Designing a minibinder against a DUF4332 domain-containing protein

Our target is a DUF4332 domain-containing protein from a Deltaproteobacteria bacterium.

Target sequence, possibly a single domain: MRHFTAPEQLRSAREGDFSERTVLEQIYGKAVWELLLRNPRVTLPEITRIARNPKVPKPLVELICGNAGWLSNGTLRRSLLKNPQLGGAPLDKVLRAMPKGELAALIRQPSYPQPVRQAIKKLLGR

Starting binder sequence: MSKQEELVEIINRLFAIADSIEAAEDKVYDLFVKVLNLGRSPESGLSKRFLAETAHRVARIFFALGRLFNAVDALTEEVGYENQEERERVRRQ

All the structures and binding outcomes here are computational predictions, and none has been measured.

We begin with three substitutions in the binder: V to I at position 8, Y to L at 29, and Q to D at 84. The result is a large predicted loss. Originally, V8 rests on target A105, Y29 lies against target F18, T22 and R49, and Q84 hydrogen bonds to the backbone of target K100. The candidate cannot be placed reliably on the target, so we have no new contacts to tell us which substitution is responsible. The starting design remains our template, the best design so far, on which we build.

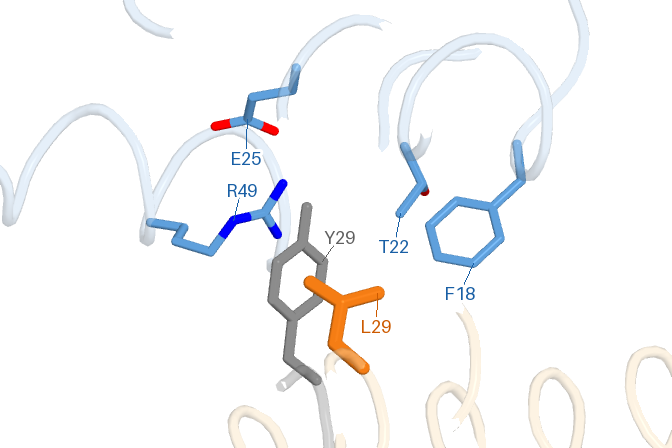
Y to L at binder position 29, with the old side chain gray, the new one orange, and target F18, T22, E25 and R49 blue. Here and below, any dashes link polar atoms that lie close in one sampled model; only those that persist from model to model count as bonds in the text.

Next comes V to E at position 8, in the binder's first helix, and the modelled interface improves. Where valine simply touches target A105, glutamate forms a salt bridge with target R108. Placing a negative charge within reach of that arginine plausibly accounts for the gain. This candidate becomes the template.

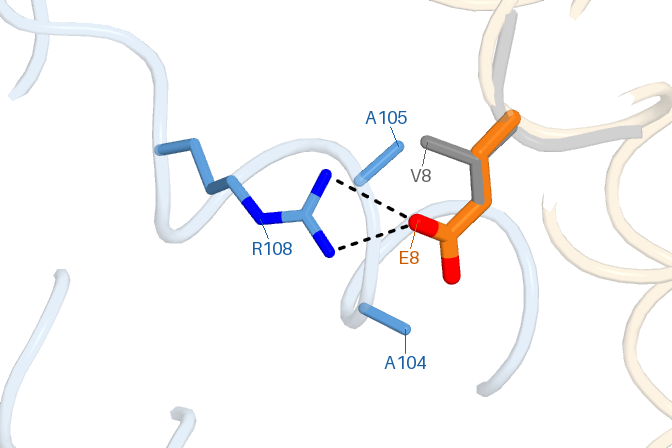
V to E at position 8, with target A104, A105 and R108.

On the second helix, F to Q at position 63 is predicted to be strongly deleterious. The phenylalanine sits against target F18, T43 and P45, whereas glutamine only grazes F18. A flexible, polar amide seems a poor replacement for a ring on this largely nonpolar patch. We keep F63.

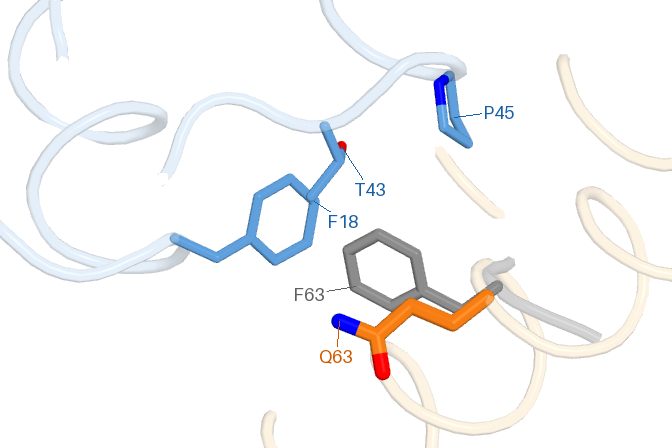
F to Q at position 63, with target F18, T43 and P45.

Now we combine F to S at position 15, E to M at 77, and Q to Y at 84. Predicted affinity is lower. Binder F15 spreads across target R78, E102, A105, L106 and Q109, and serine gives all that up. M77 trades a salt bridge with target R77 for contact with part of the vacated patch, while Y84 touches target A104 in place of K100. The whole binder shifts, which makes the blame hard to divide, and the template stands.

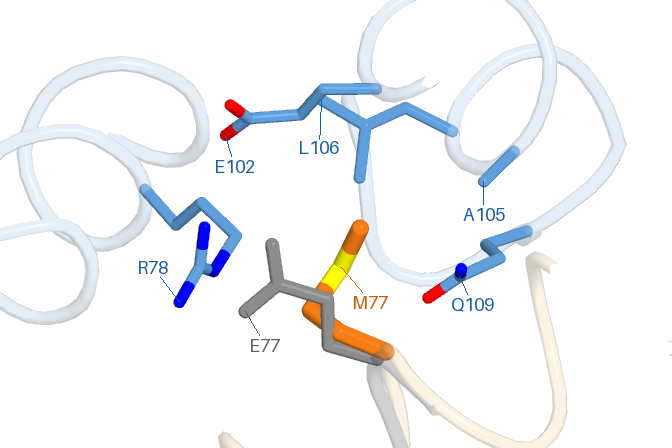
E to M at position 77, with the old binder laid onto the new pose beside target R78, E102, A105, L106 and Q109.

Taken alone, Q to E at position 84 is predicted to be neutral. Glutamate has nearly the shape of glutamine and keeps both the packing and the backbone hydrogen bond with target K100. The added charge appears to offer nothing further, so Q84 stays.

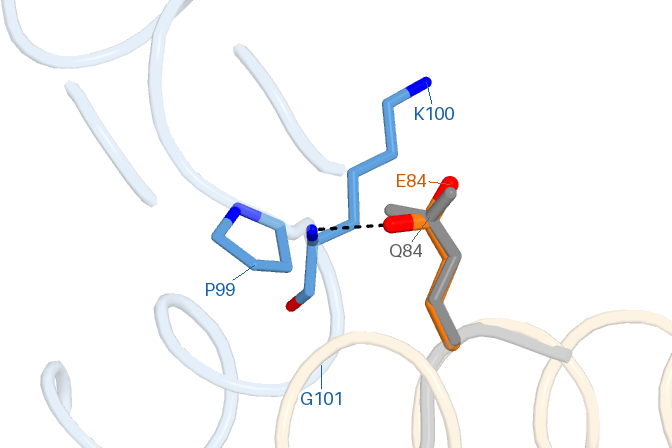
Q to E at position 84, with target P99, K100 and G101.

With F to H at position 69, in the second helix, we get a predicted gain. Both rings lean on target T75, and elsewhere the salt bridges from binder E8 to target R108 and from binder E25 to target R52 disappear. The contacts therefore do not explain the result, although a smaller, more polar ring may suit a threonine neighbour. H69 joins the template.

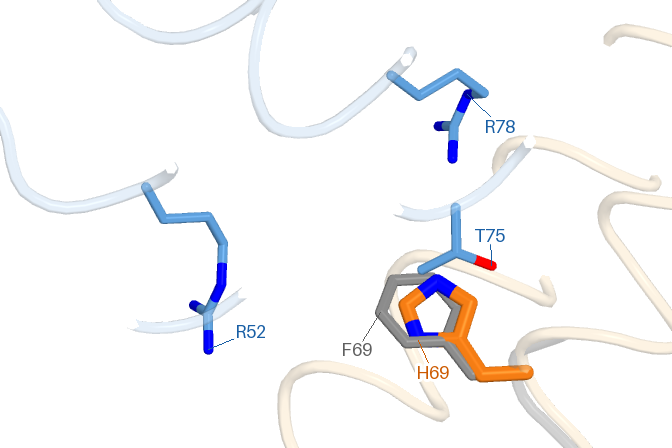
F to H at position 69, with target R52, T75 and R78.

What about F to W at position 15? Predicted affinity is essentially unchanged. Tryptophan covers the same target residues as phenylalanine: R78, E102, A105, L106 and Q109. The salt bridge from binder E8 returns, while binder T76 loses touch with target E102. Either aromatic seems to serve here, and the template is left as it is.

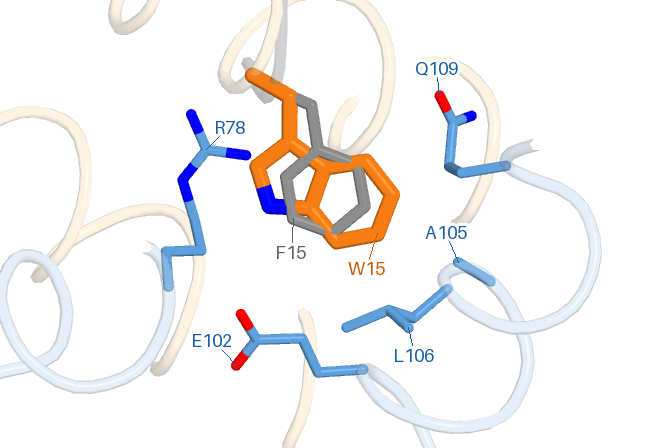
F to W at position 15, with target R78, E102, A105, L106 and Q109.

The next candidate takes F to W at position 15 together with G to F at 66 and N to S at 70. This combination is predicted to be beneficial. Glycine 66 has no lasting contact, but phenylalanine reaches from the second helix to target L44, P45, T48 and T75. Position 70 switches its hydrogen bond from target T75 to N73, and W15 covers the familiar patch. Burying more nonpolar surface under F66 is an attractive explanation, though this candidate does not isolate it. All three substitutions go forward.

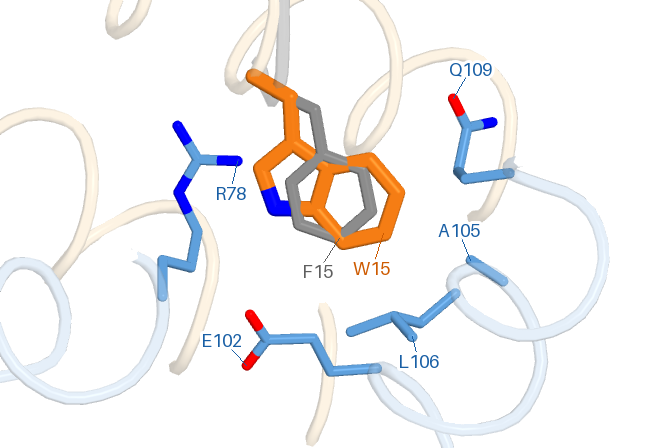
F to W at position 15, shown against target R78, E102, A105, L106 and Q109.

Changing H to N at position 56 leaves the modelled interface about as good as before. Histidine touches target S12 and hydrogen bonds to target E15, while the shorter asparagine only brushes target E15 and S19. That hydrogen bond apparently contributes little, perhaps because water can replace it. The template keeps H56.

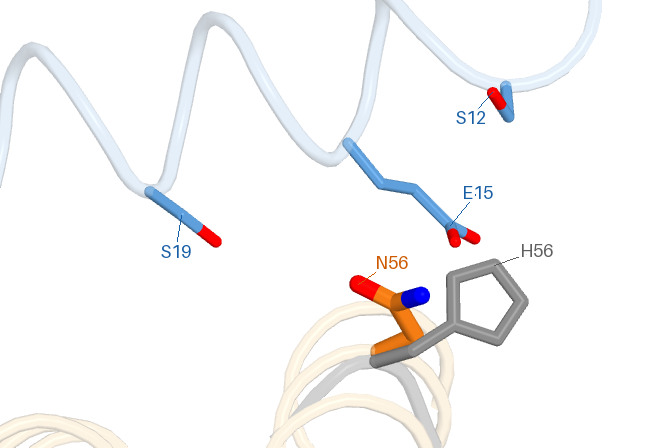
H to N at position 56, with target S12, E15 and S19.

One helical turn along, R to Y at position 60 brings neither a predicted gain nor a loss. Arginine lies against target E15, and tyrosine finds no consistent partner. This again suggests that contact with E15 matters little, and we stay with R60.

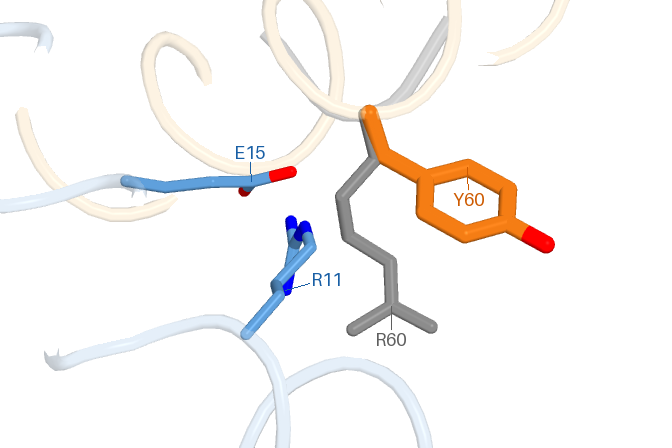
R to Y at position 60, with target R11 and E15.

Near the end of the second helix, R to I at position 87 is predicted to be neutral. Arginine rests on target A104, whereas isoleucine only skims target G101 and A104. The long side chain seems dispensable, but replacing it offers no advantage, so the template holds.

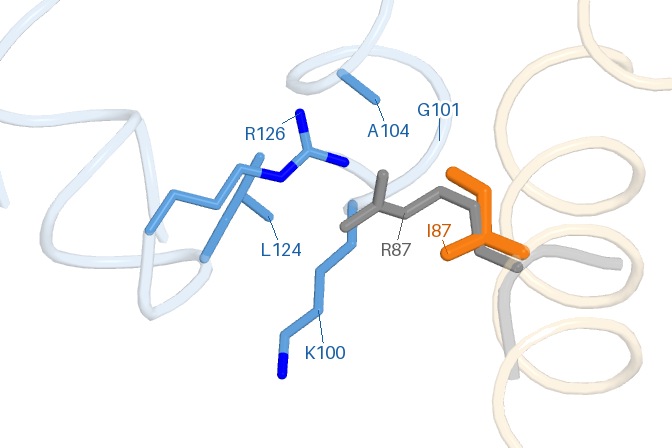
R to I at position 87, with target K100, G101, A104, L124 and R126.

Now take R to K at position 40, F to L at 62, and R to A at 87. Predicted affinity stays about level. K40 keeps target V23 but loses I27, L62 keeps target F18 but loses P45, and A87 no longer reaches the target reliably. Meanwhile binder T76 regains target E102. The lost contacts may be minor or may be offset, and the candidate is not carried forward.

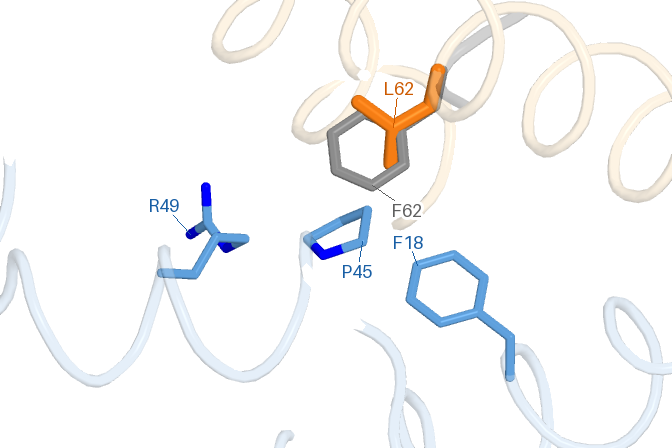
F to L at position 62, with target F18, P45 and R49.

When we make H to E at position 56, F to G at 66, and H to Q at 69, the modelled interface deteriorates. E56 loses target S12 and E15, G66 leaves the patch around target L44 and P45, and Q69 still touches target T75. Since weakening the contacts at 56 was tolerated earlier, the missing ring is a likely cause, although an acid near target E15 or the change at 69 could contribute. We keep the template.

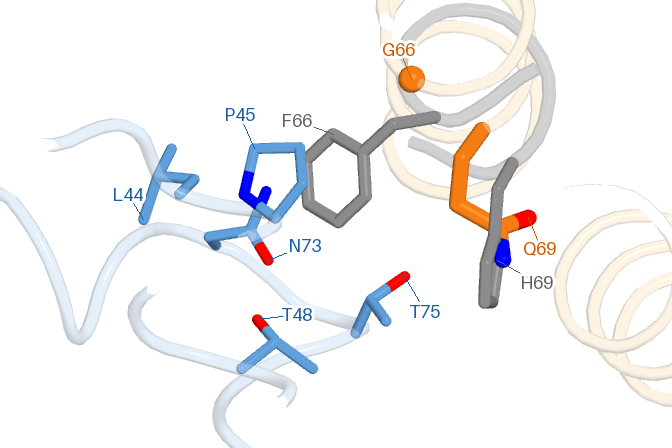
F to G at position 66 and H to Q at 69, with target L44, P45, T48, N73 and T75.

Another candidate carries L to A at position 36, G to S at 80, and Q to W at 84, and it gives a predicted loss. Leucine spans target S19, T22 and V23, which alanine fails to reach. Position 80 makes only glancing contact either way. W84 lies on target K100 and G101 but lacks glutamine's backbone hydrogen bond. The first helix also loses contacts with target A105 and Q109, so the cost may be spread over several places. None of these substitutions is kept.

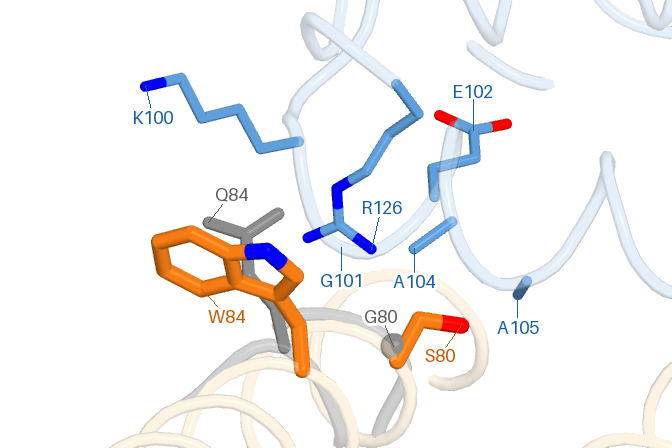
Q to W at position 84 and G to S at 80, with the old binder laid onto the new pose beside target K100, G101, E102, A104 and A105.

We turn to D to Y at position 19, R to V at 40, and F to Y at 63. Predicted affinity is far lower. Y19 forfeits aspartate's salt bridges with target R78 and K82, and V40 loses target V23 and I27. Y63 keeps most of the ring's packing and adds a hydrogen bond to target T43. Removing an acid from beside those basic residues is a plausible cause, but first-helix contacts with target A105 and Q109 vanish too, and we cannot separate the effects. The template is unchanged.

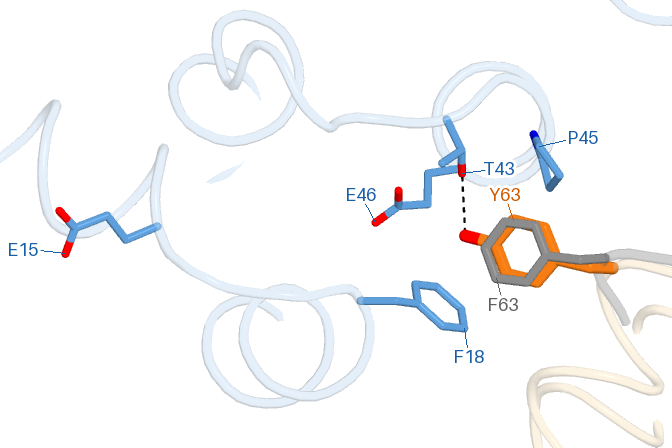
F to Y at position 63, with target E15, F18, T43, P45 and E46.

Together, A to M at position 18, E to D at 22, and R to A at 60 are predicted to be deleterious. Methionine makes fuller contact with target R78, and A60 trades packing on target E15 for a backbone hydrogen bond. D22 still touches target R52 but loses the salt bridge, perhaps because aspartate is one carbon shorter. The bridge from binder D26 to target R49 also goes. Poorer charge pairing may outweigh the added packing, and we set this candidate aside.

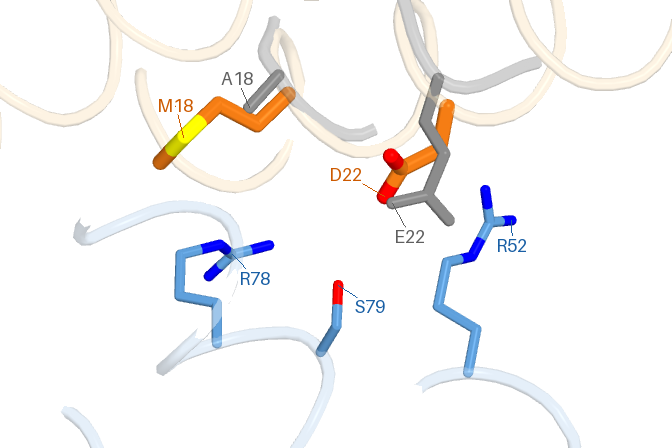
E to D at position 22 and A to M at 18, with target R52, R78 and S79.

With F to L at position 32, A to M at 59, and E to V at 77, the modelled interface deteriorates. L32 holds target F18 but lets go of S19 and T22. M59 touches target F18, just as alanine does. V77 rests on target P99 and E102 but cannot form the salt bridge with target R77. Reduced coverage at 32 and the missing charge at 77 are both reasonable suspects. The template stays.

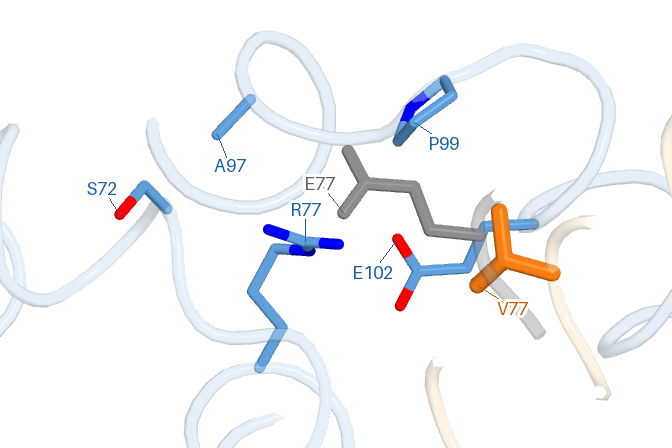
E to V at position 77, with target S72, R77, A97, P99 and E102.

On the first helix, V to F at position 33 is predicted to be neutral. Valine touches target Q26, and phenylalanine adds contact with target T22 and a backbone hydrogen bond to Q26. Binder R40 gains a hydrogen bond there as well. The contacts do not tell us why these additions bring no advantage, and V33 remains.

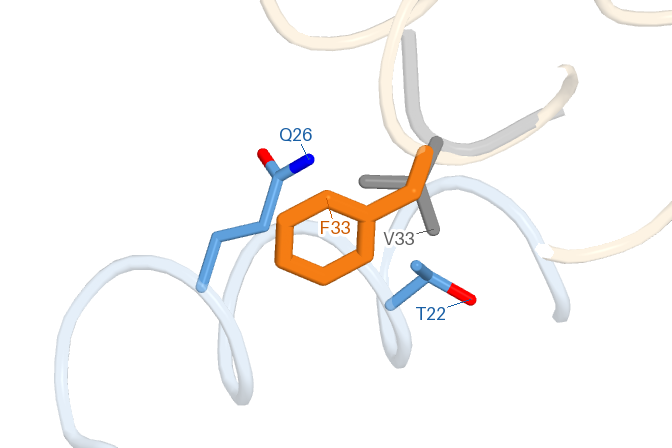
V to F at position 33, with target T22 and Q26.

Consider F to M at position 66, which gives a predicted loss. Methionine retains target P45 and T48 but misses L44 and T75, and several salt bridges rearrange elsewhere. Here the position is tested alone, so we have direct evidence that the predictions prefer phenylalanine. Its broad, rigid ring probably spans this patch better than a slender chain can. We keep F66.

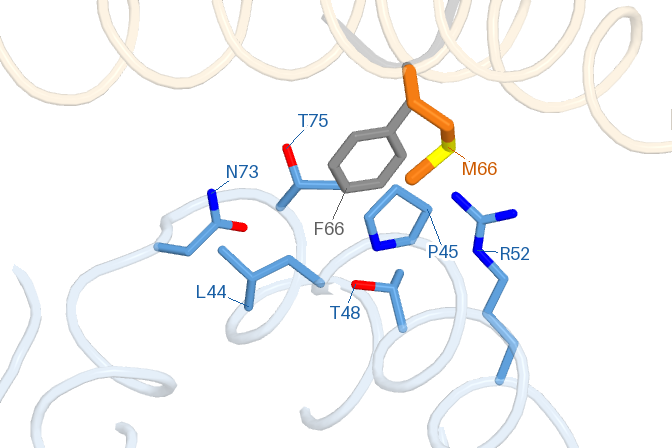
F to M at position 66, with target L44, P45, T48, R52, N73 and T75.

The best design overall is therefore the eighth candidate. It carries V to E at position 8, F to W at 15, G to F at 66, F to H at 69, and N to S at 70. Its interface is modelled with confidence, and it represents a large predicted gain over the start.

Final binder sequence: MSKQEELEEIINRLWAIADSIEAAEDKVYDLFVKVLNLGRSPESGLSKRFLAETAHRVARIFFALFRLHSAVDALTEEVGYENQEERERVRRQ

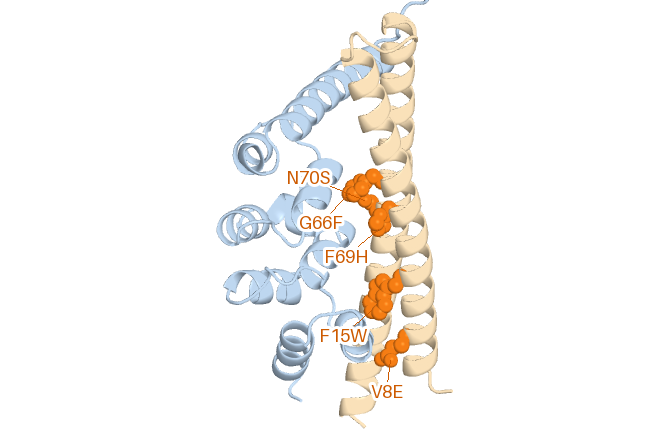
The whole final complex, with the target pale blue, the binder pale orange, and the side chains that differ from the start as orange spheres.

So what does this target want from a binder? The predictions favor aromatic rings at binder positions 63 and 66, covering the surface around target F18, L44 and P45, and single substitutions support both. They also favor glutamate over valine at 8, near target R108, and histidine over phenylalanine at 69, beside target T75. At 15, phenylalanine and tryptophan do about equally well on the patch around target L106.

Combined substitutions give less certain support to acids at binder positions 19, 22 and 77, facing the target's basic R78, K82, R52 and R77, and to bulky nonpolar side chains at 32 and 36, along target F18 to V23. Binder positions 33, 56, 60 and 87 tolerate the single changes tried, and 84 accepts glutamine or glutamate. What the predictions discourage is trading the central rings for small or flexible side chains and, more tentatively, removing or shortening the acids that pair with the target's positive charges.